User: What surface does this minibinder cover on its target, a PIN-like domain-containing protein from Pseudomonadota?

Target: MDIIFVDAENIGLKELEKLETSIIDKVFVFSKSNCIKLVCEKKLYLFLSDYPCGSNQADFYIIAYLSRVLSSLNHTELTSINFKLITNDESLISAFEFQCSQLGGISKIIKTNEKIKTDVNTVVQLTPVPAPKSVPKIKPVPVPKPKSVSKPKSVVEEKIISHLKSPETLNPEFRKKLGISQQDFSRATGELIRQNKIKRSKGSKKKWVTR

Starting binder: QKKKKLTEEEELEMLREFLKSDVRFFFKVPGISKEKLVQYLKNVGKDNPKIAEELVEELIELIEELEEERRRRRQ

Predicted starting complex, target first:
Amino acid sequence: MDIIFVDAENIGLKELEKLETSIIDKVFVFSKSNCIKLVCEKKLYLFLSDYPCGSNQADFYIIAYLSRVLSSLNHTELTSINFKLITNDESLISAFEFQCSQLGGISKIIKTNEKIKTDVNTVVQLTPVPAPKSVPKIKPVPVPKPKSVSKPKSVVEEKIISHLKSPETLNPEFRKKLGISQQDFSRATGELIRQNKIKRSKGSKKKWVTR
Amino acid sequence: QKKKKLTEEEELEMLREFLKSDVRFFFKVPGISKEKLVQYLKNVGKDNPKIAEELVEELIELIEELEEERRRRRQ
Repeated sequence: MDIIFVDAENIGLKELEKLETSIIDKVFVFSKSNCIKLVCEKKLYLFLSDYPCGSNQADFYIIAYLSRVLSSLNHTELTSINFKLITNDESLISAFEFQCSQLGGISKIIKTNEKIKTDVNTVVQLTPVPAPKSVPKIKPVPVPKPKSVSKPKSVVEEKIISHLKSPETLNPEFRKKLGISQQDFSRATGELIRQNKIKRSKGSKKKWVTR
Repeated sequence: QKKKKLTEEEELEMLREFLKSDVRFFFKVPGISKEKLVQYLKNVGKDNPKIAEELVEELIELIEELEEERRRRRQ
């Protein structure tokens, strides 16, 4: 069972409508919006709007109700329930987690503005049918930036190549500029040399450049 | 017909148990008045006109029982 606190002033109607809950969950929704109220009536959520107008008043009410709920439950209930907060407001998140920590509740935070950062690819490559086999798939055909998770080493290699379009010395300063660990740097540069993808610069034997 | 009646009875029983659980839980929370809890039940009843009305009355009786139990404990 989850007890869910929804900062509907923060996430809005669209995200509230997307919220998936179990029939056994207890859902508090904090808003003064009539549109939000109508959704709560359909979804069996408790709509709470009797807090003052003003900055952060919903947040204060959420924390007050969390504390009331935590204090009304016994030890067995507190250890078996997840106390969820649905918001993107970091200050509210911190206060919520603190109350749960102080009063023995298990907190879970759900943000609605955390998206898959890939702007294109979540659908294209991922076939629902085949489980990933032992062979990681090669080239994603679409050139967009897929998460070549199967090829983290190629990401490091491409980063090095992109910075070697001008002759550069493969020194610790260059590595630190790229934000690459020493182990990954050594492996990736060695692989690029072995594959003949980089060469010594004509103007300086200490510098390397892409072919 | 018989299979449809069983499905509706199962849905009604789940709804009844869910709403009883809600009443018992929300009743314990300070700041949730009887009036607010009654309004919550009436809002739920809008989706089930006839059956929900009977459930709302049953749940209001549960609220009265919980109030009486609370009063006895306060001695």

Expert: It covers a hydrophobic patch formed by target strand residues I3, F28, L46 and L48, loop residues I23 and L44, and helical Y65 and V69. Charged residues, including K26, E41, D50, R68 and E77, border it. The binder presents its first two helices and their connecting loop. All structures and binding outcomes here are computed predictions, and none has been measured.

User: In that binder loop, P30 rests against target R68 and hydrogen-bonds to it through the backbone. What does P30D do?

Expert: The mutant is predicted to bind far worse, so P30 stays. It has no reliable pose from which to read contacts. The short, polar aspartate may be a poor substitute for a ring lying against the arginine.

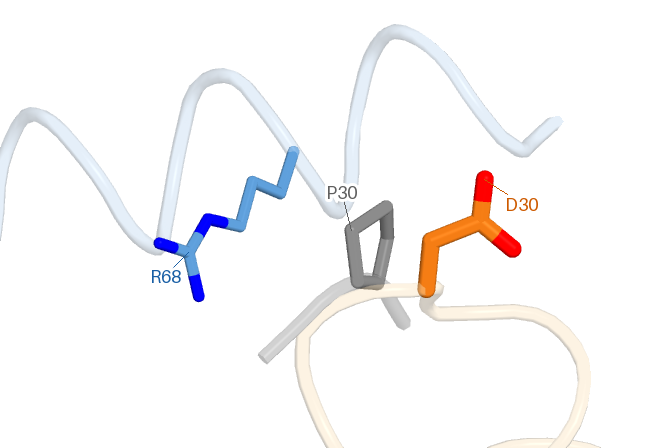
P30D near target R68, with the old side chain gray, the new one orange and target residues blue. Only one of the repeated predictions is pictured each time, with dashes for its possible hydrogen bonds; the description keeps to bonds found in a majority of the models.

User: F18, in the binder's first helix, touches target I23, I24 and L44. What about F18R?

Expert: This is predicted to bind better and becomes the parent sequence, the best so far and the basis for further mutations. R18 still lies against I23 and L44, and adds hydrogen bonds to the target backbone at K43 and L44. Arginine probably suits this edge because its stem can pack while its tip reaches backbone carbonyls.

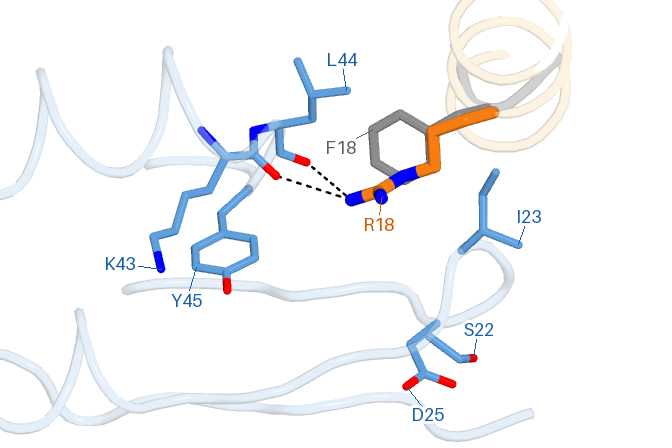
F18R beside target I23, K43 and L44, with the old binder overlaid on the new pose.

User: Further along that helix, S21 hydrogen-bonds to target K26. How does S21G fare?

Expert: It is predicted to bind worse, and serine is kept. Glycine only grazes K26. Losing the hydroxyl is a likely cause, and glycine may also loosen the helix.

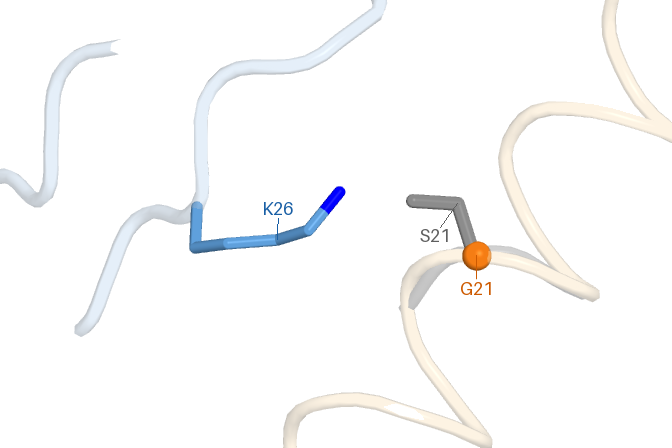
S21G beside target K26, with the old binder overlaid on the new pose.

User: E53, in the binder's third helix, touches target K205, outside the main patch. What happens with E53P?

Expert: Predicted binding improves, and the mutation joins the parent sequence. P53 has no consistent target contact, but binder Y40 now packs against target L44 and binder N43 hydrogen-bonds to target E41. Proline may shift how the helices sit, though its own contacts don't explain the gain.

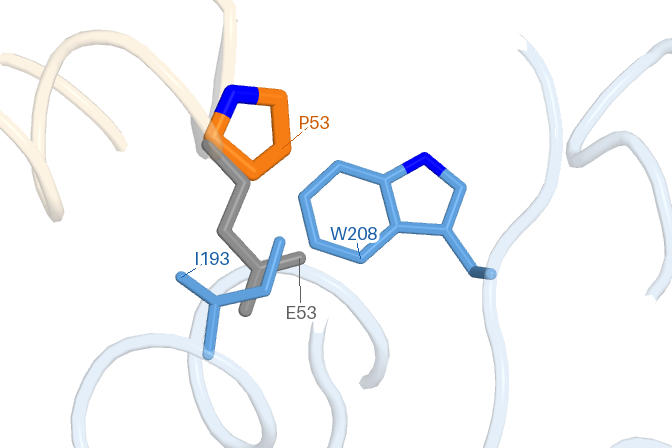
E53P with target I193 and W208, the old binder overlaid on the new pose.

User: The binder's K42, in its second helix, makes no lasting contact with the target. And K42M?

Expert: Predicted binding is about the same, so the parent sequence stands. Methionine finds no steady partner either, which probably explains the indifference. Elsewhere, binder R18 gains a hydrogen bond to the target's I23 backbone and binder D47 touches the target's own K42, without evident benefit.

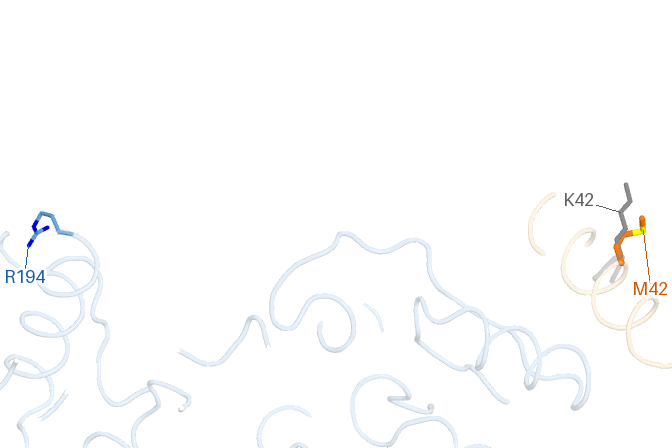
Binder mutation K42M, shown with target R194.

User: Binder R18 lies against target I23 and L44 and bonds to the L44 backbone. What does R18Y give?

Expert: The mutant is predicted to bind worse, and arginine remains. Tyrosine touches the same residues but makes no backbone hydrogen bond. Phenylalanine lacks it too, suggesting that this bond is arginine's advantage over both rings.

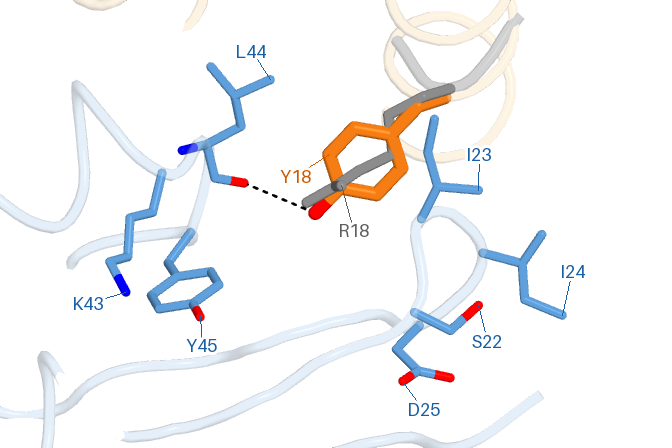
R18Y beside target I23, K43 and L44.

User: V44, in the binder's second helix, sits against target E41 and L44. How about V44L?

Expert: Binding is predicted to be worse, so valine stays. Leucine keeps those neighbors, but binder Y40 stops packing on target L44 and binder N43 loses its hydrogen bond to E41. The longer side chain may nudge the helix out of place.

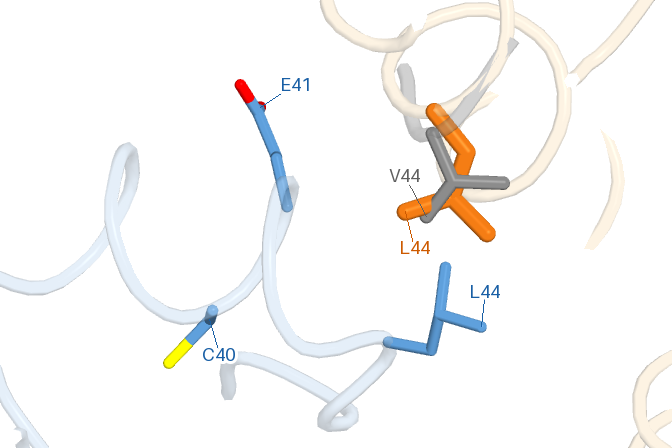
Binder mutation V44L beside target C40, E41 and L44.

User: Binder L15 just brushes target L44, D47 lies against the like-charged target E41, and P53 has no regular partner. What if L15F, D47H and P53V come together?

Expert: The combination is predicted to bind far worse, and none is kept. F15 packs against target L44, H47 hydrogen-bonds to E41 and touches target K42, and V53 meets target G190. Binder V44 loses contact with E41. These mostly added contacts don't explain the drop, and no single mutation can be blamed.

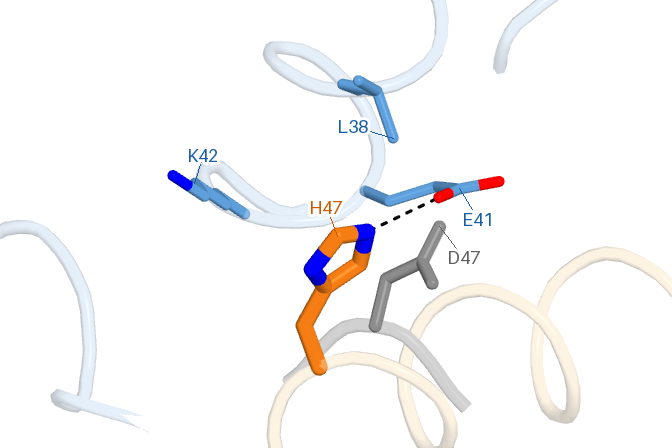
D47H from the combined mutant, with target L38, E41 and K42 and the old binder overlaid on the new pose.

User: With binder D47 still against target E41, what does D47R do alone?

Expert: It is predicted to bind better, giving a new parent sequence. R47 forms a salt bridge with E41 and lies along target E41 and K42. Relief of the repulsion between acids is a likely reason, though this mutant cannot separate that from the salt bridge.

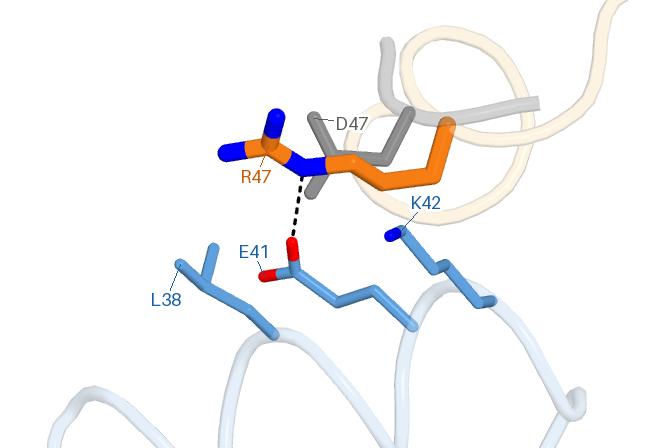
D47R beside target L38, E41 and K42.

User: Binder R18 bonds to the target's L44 backbone, V44 touches target E41 and L44, and R47 pairs with E41. What about R18Y, V44L and R47Q together?

Expert: This mutant is predicted to bind far worse and is set aside. Its pose is too uncertain to assign contacts. R18Y and V44L each weaken predicted binding alone, so their costs may add up, while the role of R47Q is unknown.

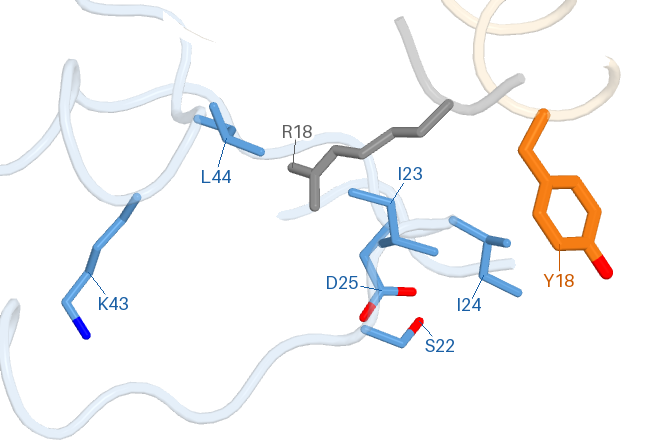
R18Y from the combined mutant, near target I23, K43 and L44.

User: Y40, in the binder's second helix, covers target L44 and L46 and hydrogen-bonds to the L44 backbone. How does Y40I do?

Expert: Predicted binding is far worse, so tyrosine stays. Isoleucine keeps only the L46 contact. Although binder R47 picks up target L38, binder F25 leaves V69, and the binder loop loses its backbone bonds to R68 and Y65. Tyrosine's ring and hydroxyl apparently help seat the whole binder.

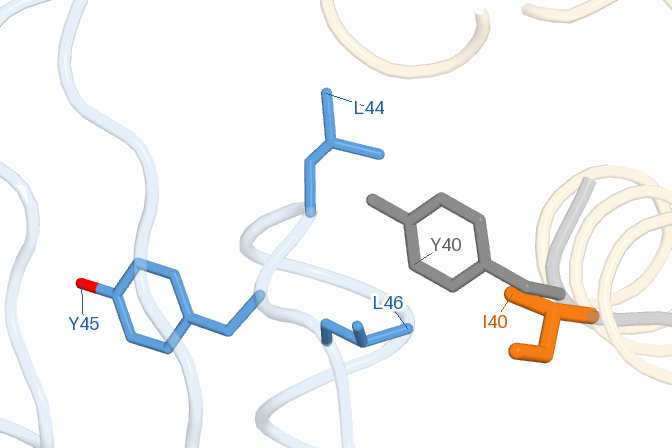
Y40I beside target L44, Y45 and L46.

User: F26, in the binder's first helix, rests on target F28 and L46. And F26L?

Expert: It is predicted to bind worse and is not carried forward. Leucine reaches the same residues, but binder P30 loses hold of R68 and G31 loses its bond to Y65. New contacts from binder R18, K28 and V29, to target I23, S72 and R68 respectively, don't compensate. The larger ring may be what keeps the adjoining loop in position.

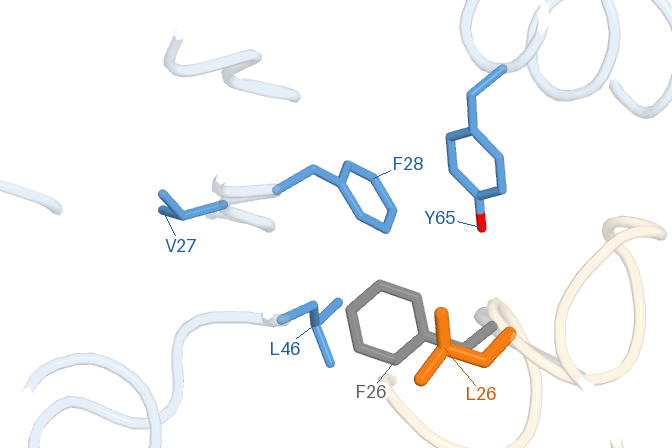
F26L beside target F28, L46 and Y65.

User: Its neighbor F25 nestles among target I3, K26, F28 and V69. What does F25Y do?

Expert: The mutant is predicted to bind far worse, so phenylalanine is retained. Tyrosine touches target M1, K26 and L73, leaving I3, F28 and V69. The largely nonpolar pocket probably cannot accommodate the hydroxyl, which would displace the ring.

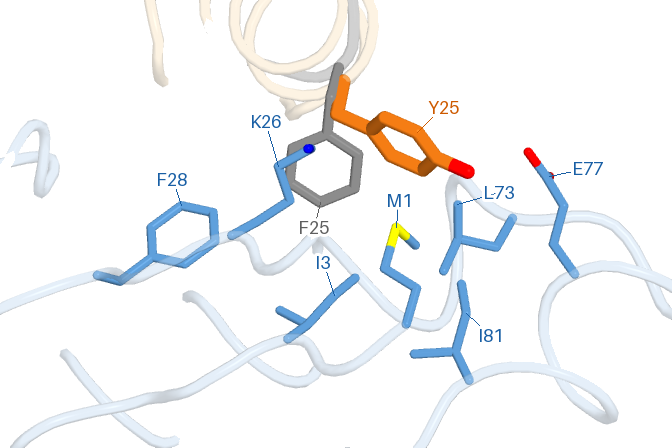
F25Y among target M1, I3, K26, F28 and L73.

User: Binder P30 packs on and bonds to target R68, binder K42 has no steady partner, and N43 hydrogen-bonds to target E41. What about P30E, K42Y and N43G together?

Expert: They are predicted to bind better, and all enter the parent sequence. E30 packs against R68 without the backbone bond, Y42 has no consistent contact, and G43 hardly reaches E41. Binder N48 and R18 gain hydrogen bonds to the target backbone at K42 and I23 respectively, though R18 also nears the positive K26. Binder L19 leaves target L44, and F25 leaves V69. A slight reseating may help, but no mutation can be credited individually.

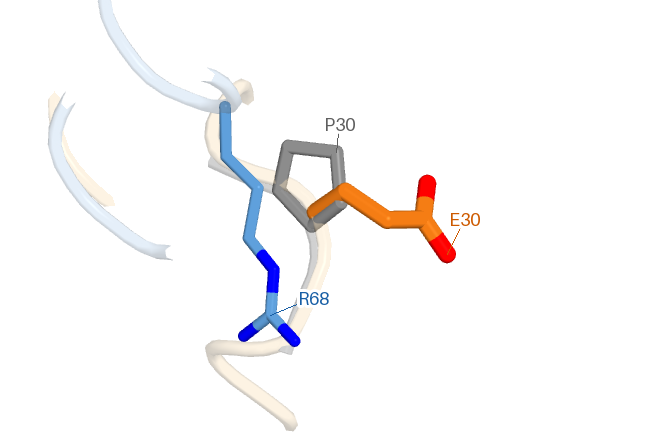
P30E from the combined mutant, beside target R68.

User: Binder E30 now lies against target R68. What happens when E30R reverses its charge?

Expert: Predicted binding is essentially unchanged, and E30 stays. Arginine packs against R68 too, so charge seems to matter little. Proline, glutamate and arginine may all offer enough nonpolar surface where aspartate falls short, although aspartate appears only in an earlier background.

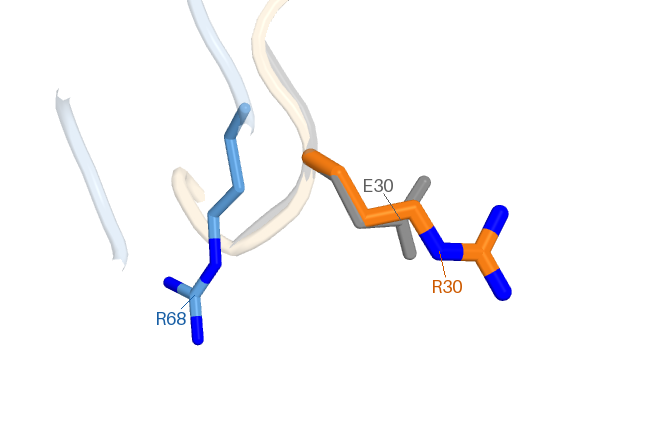
E30R beside target R68, with the old binder overlaid on the new pose.

User: Binder R47 touches target E41 and K42 and forms a salt bridge with E41. What does R47A do?

Expert: It is predicted to bind about equally well, leaving the parent sequence as it is. Alanine touches only E41. The salt bridge thus looks dispensable here, suggesting that D47R helps mainly by removing the acid.

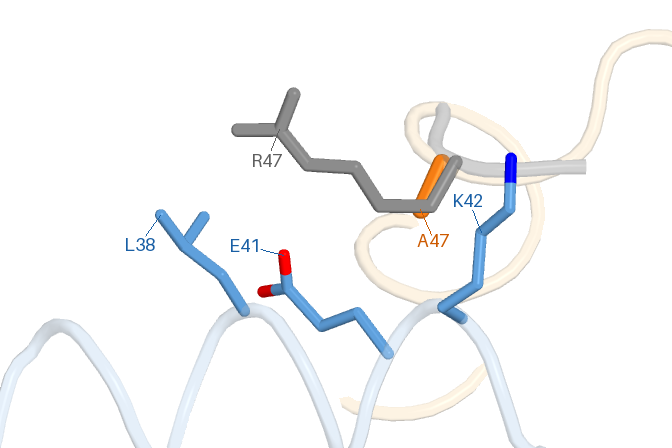
R47A beside target L38, E41 and K42.

User: Which design is best overall?

Expert: The one carrying F18R, P30E, K42Y, N43G, D47R and E53P. It is predicted to bind far better than the starting binder, with a confidently modelled interface.

Final binder: QKKKKLTEEEELEMLRERLKSDVRFFFKVEGISKEKLVQYLYGVGKRNPKIAPELVEELIELIEELEEERRRRRQ

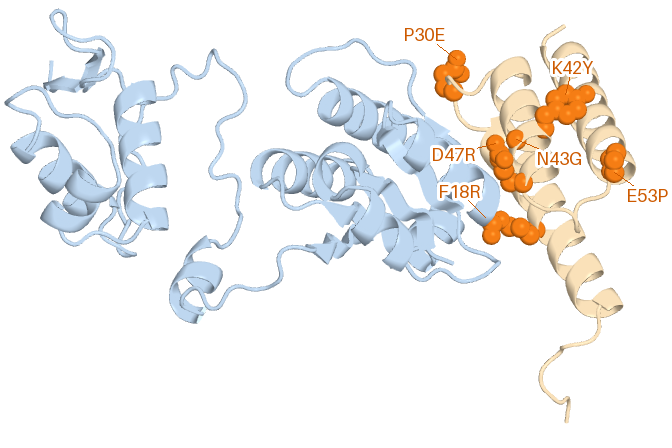
The final complex, with the target pale blue, the binder pale orange and side chains that differ from the start as orange spheres.

User: So what does this target want from a binder?

Expert: The predictions favor an aromatic core: binder F25 against target I3 and F28, F26 over F28 and L46, and Y40 spanning L44 to L46 with a backbone hydrogen bond. At the rim, they favor arginine at binder position 18 to reach the target backbone, serine at 21 for K26, and a compact valine at 44. Binder position 30 needs to pack against R68 and accepts either charge, while 47 accepts arginine or alanine. Proline at 53 is favored for unclear reasons.

Binder D22, K28 and K36 keep salt bridges to target K26, E77 and D50, and V29, G31 and I32 meet Y65, but no mutant probes their importance.

The predictions argue against a hydroxyl on the ring at binder position 25, smaller aliphatic side chains at 26 or 40, aromatic rings at 18, glycine at 21, leucine at 44, and aspartate at 30 or at 47, where it faces target E41.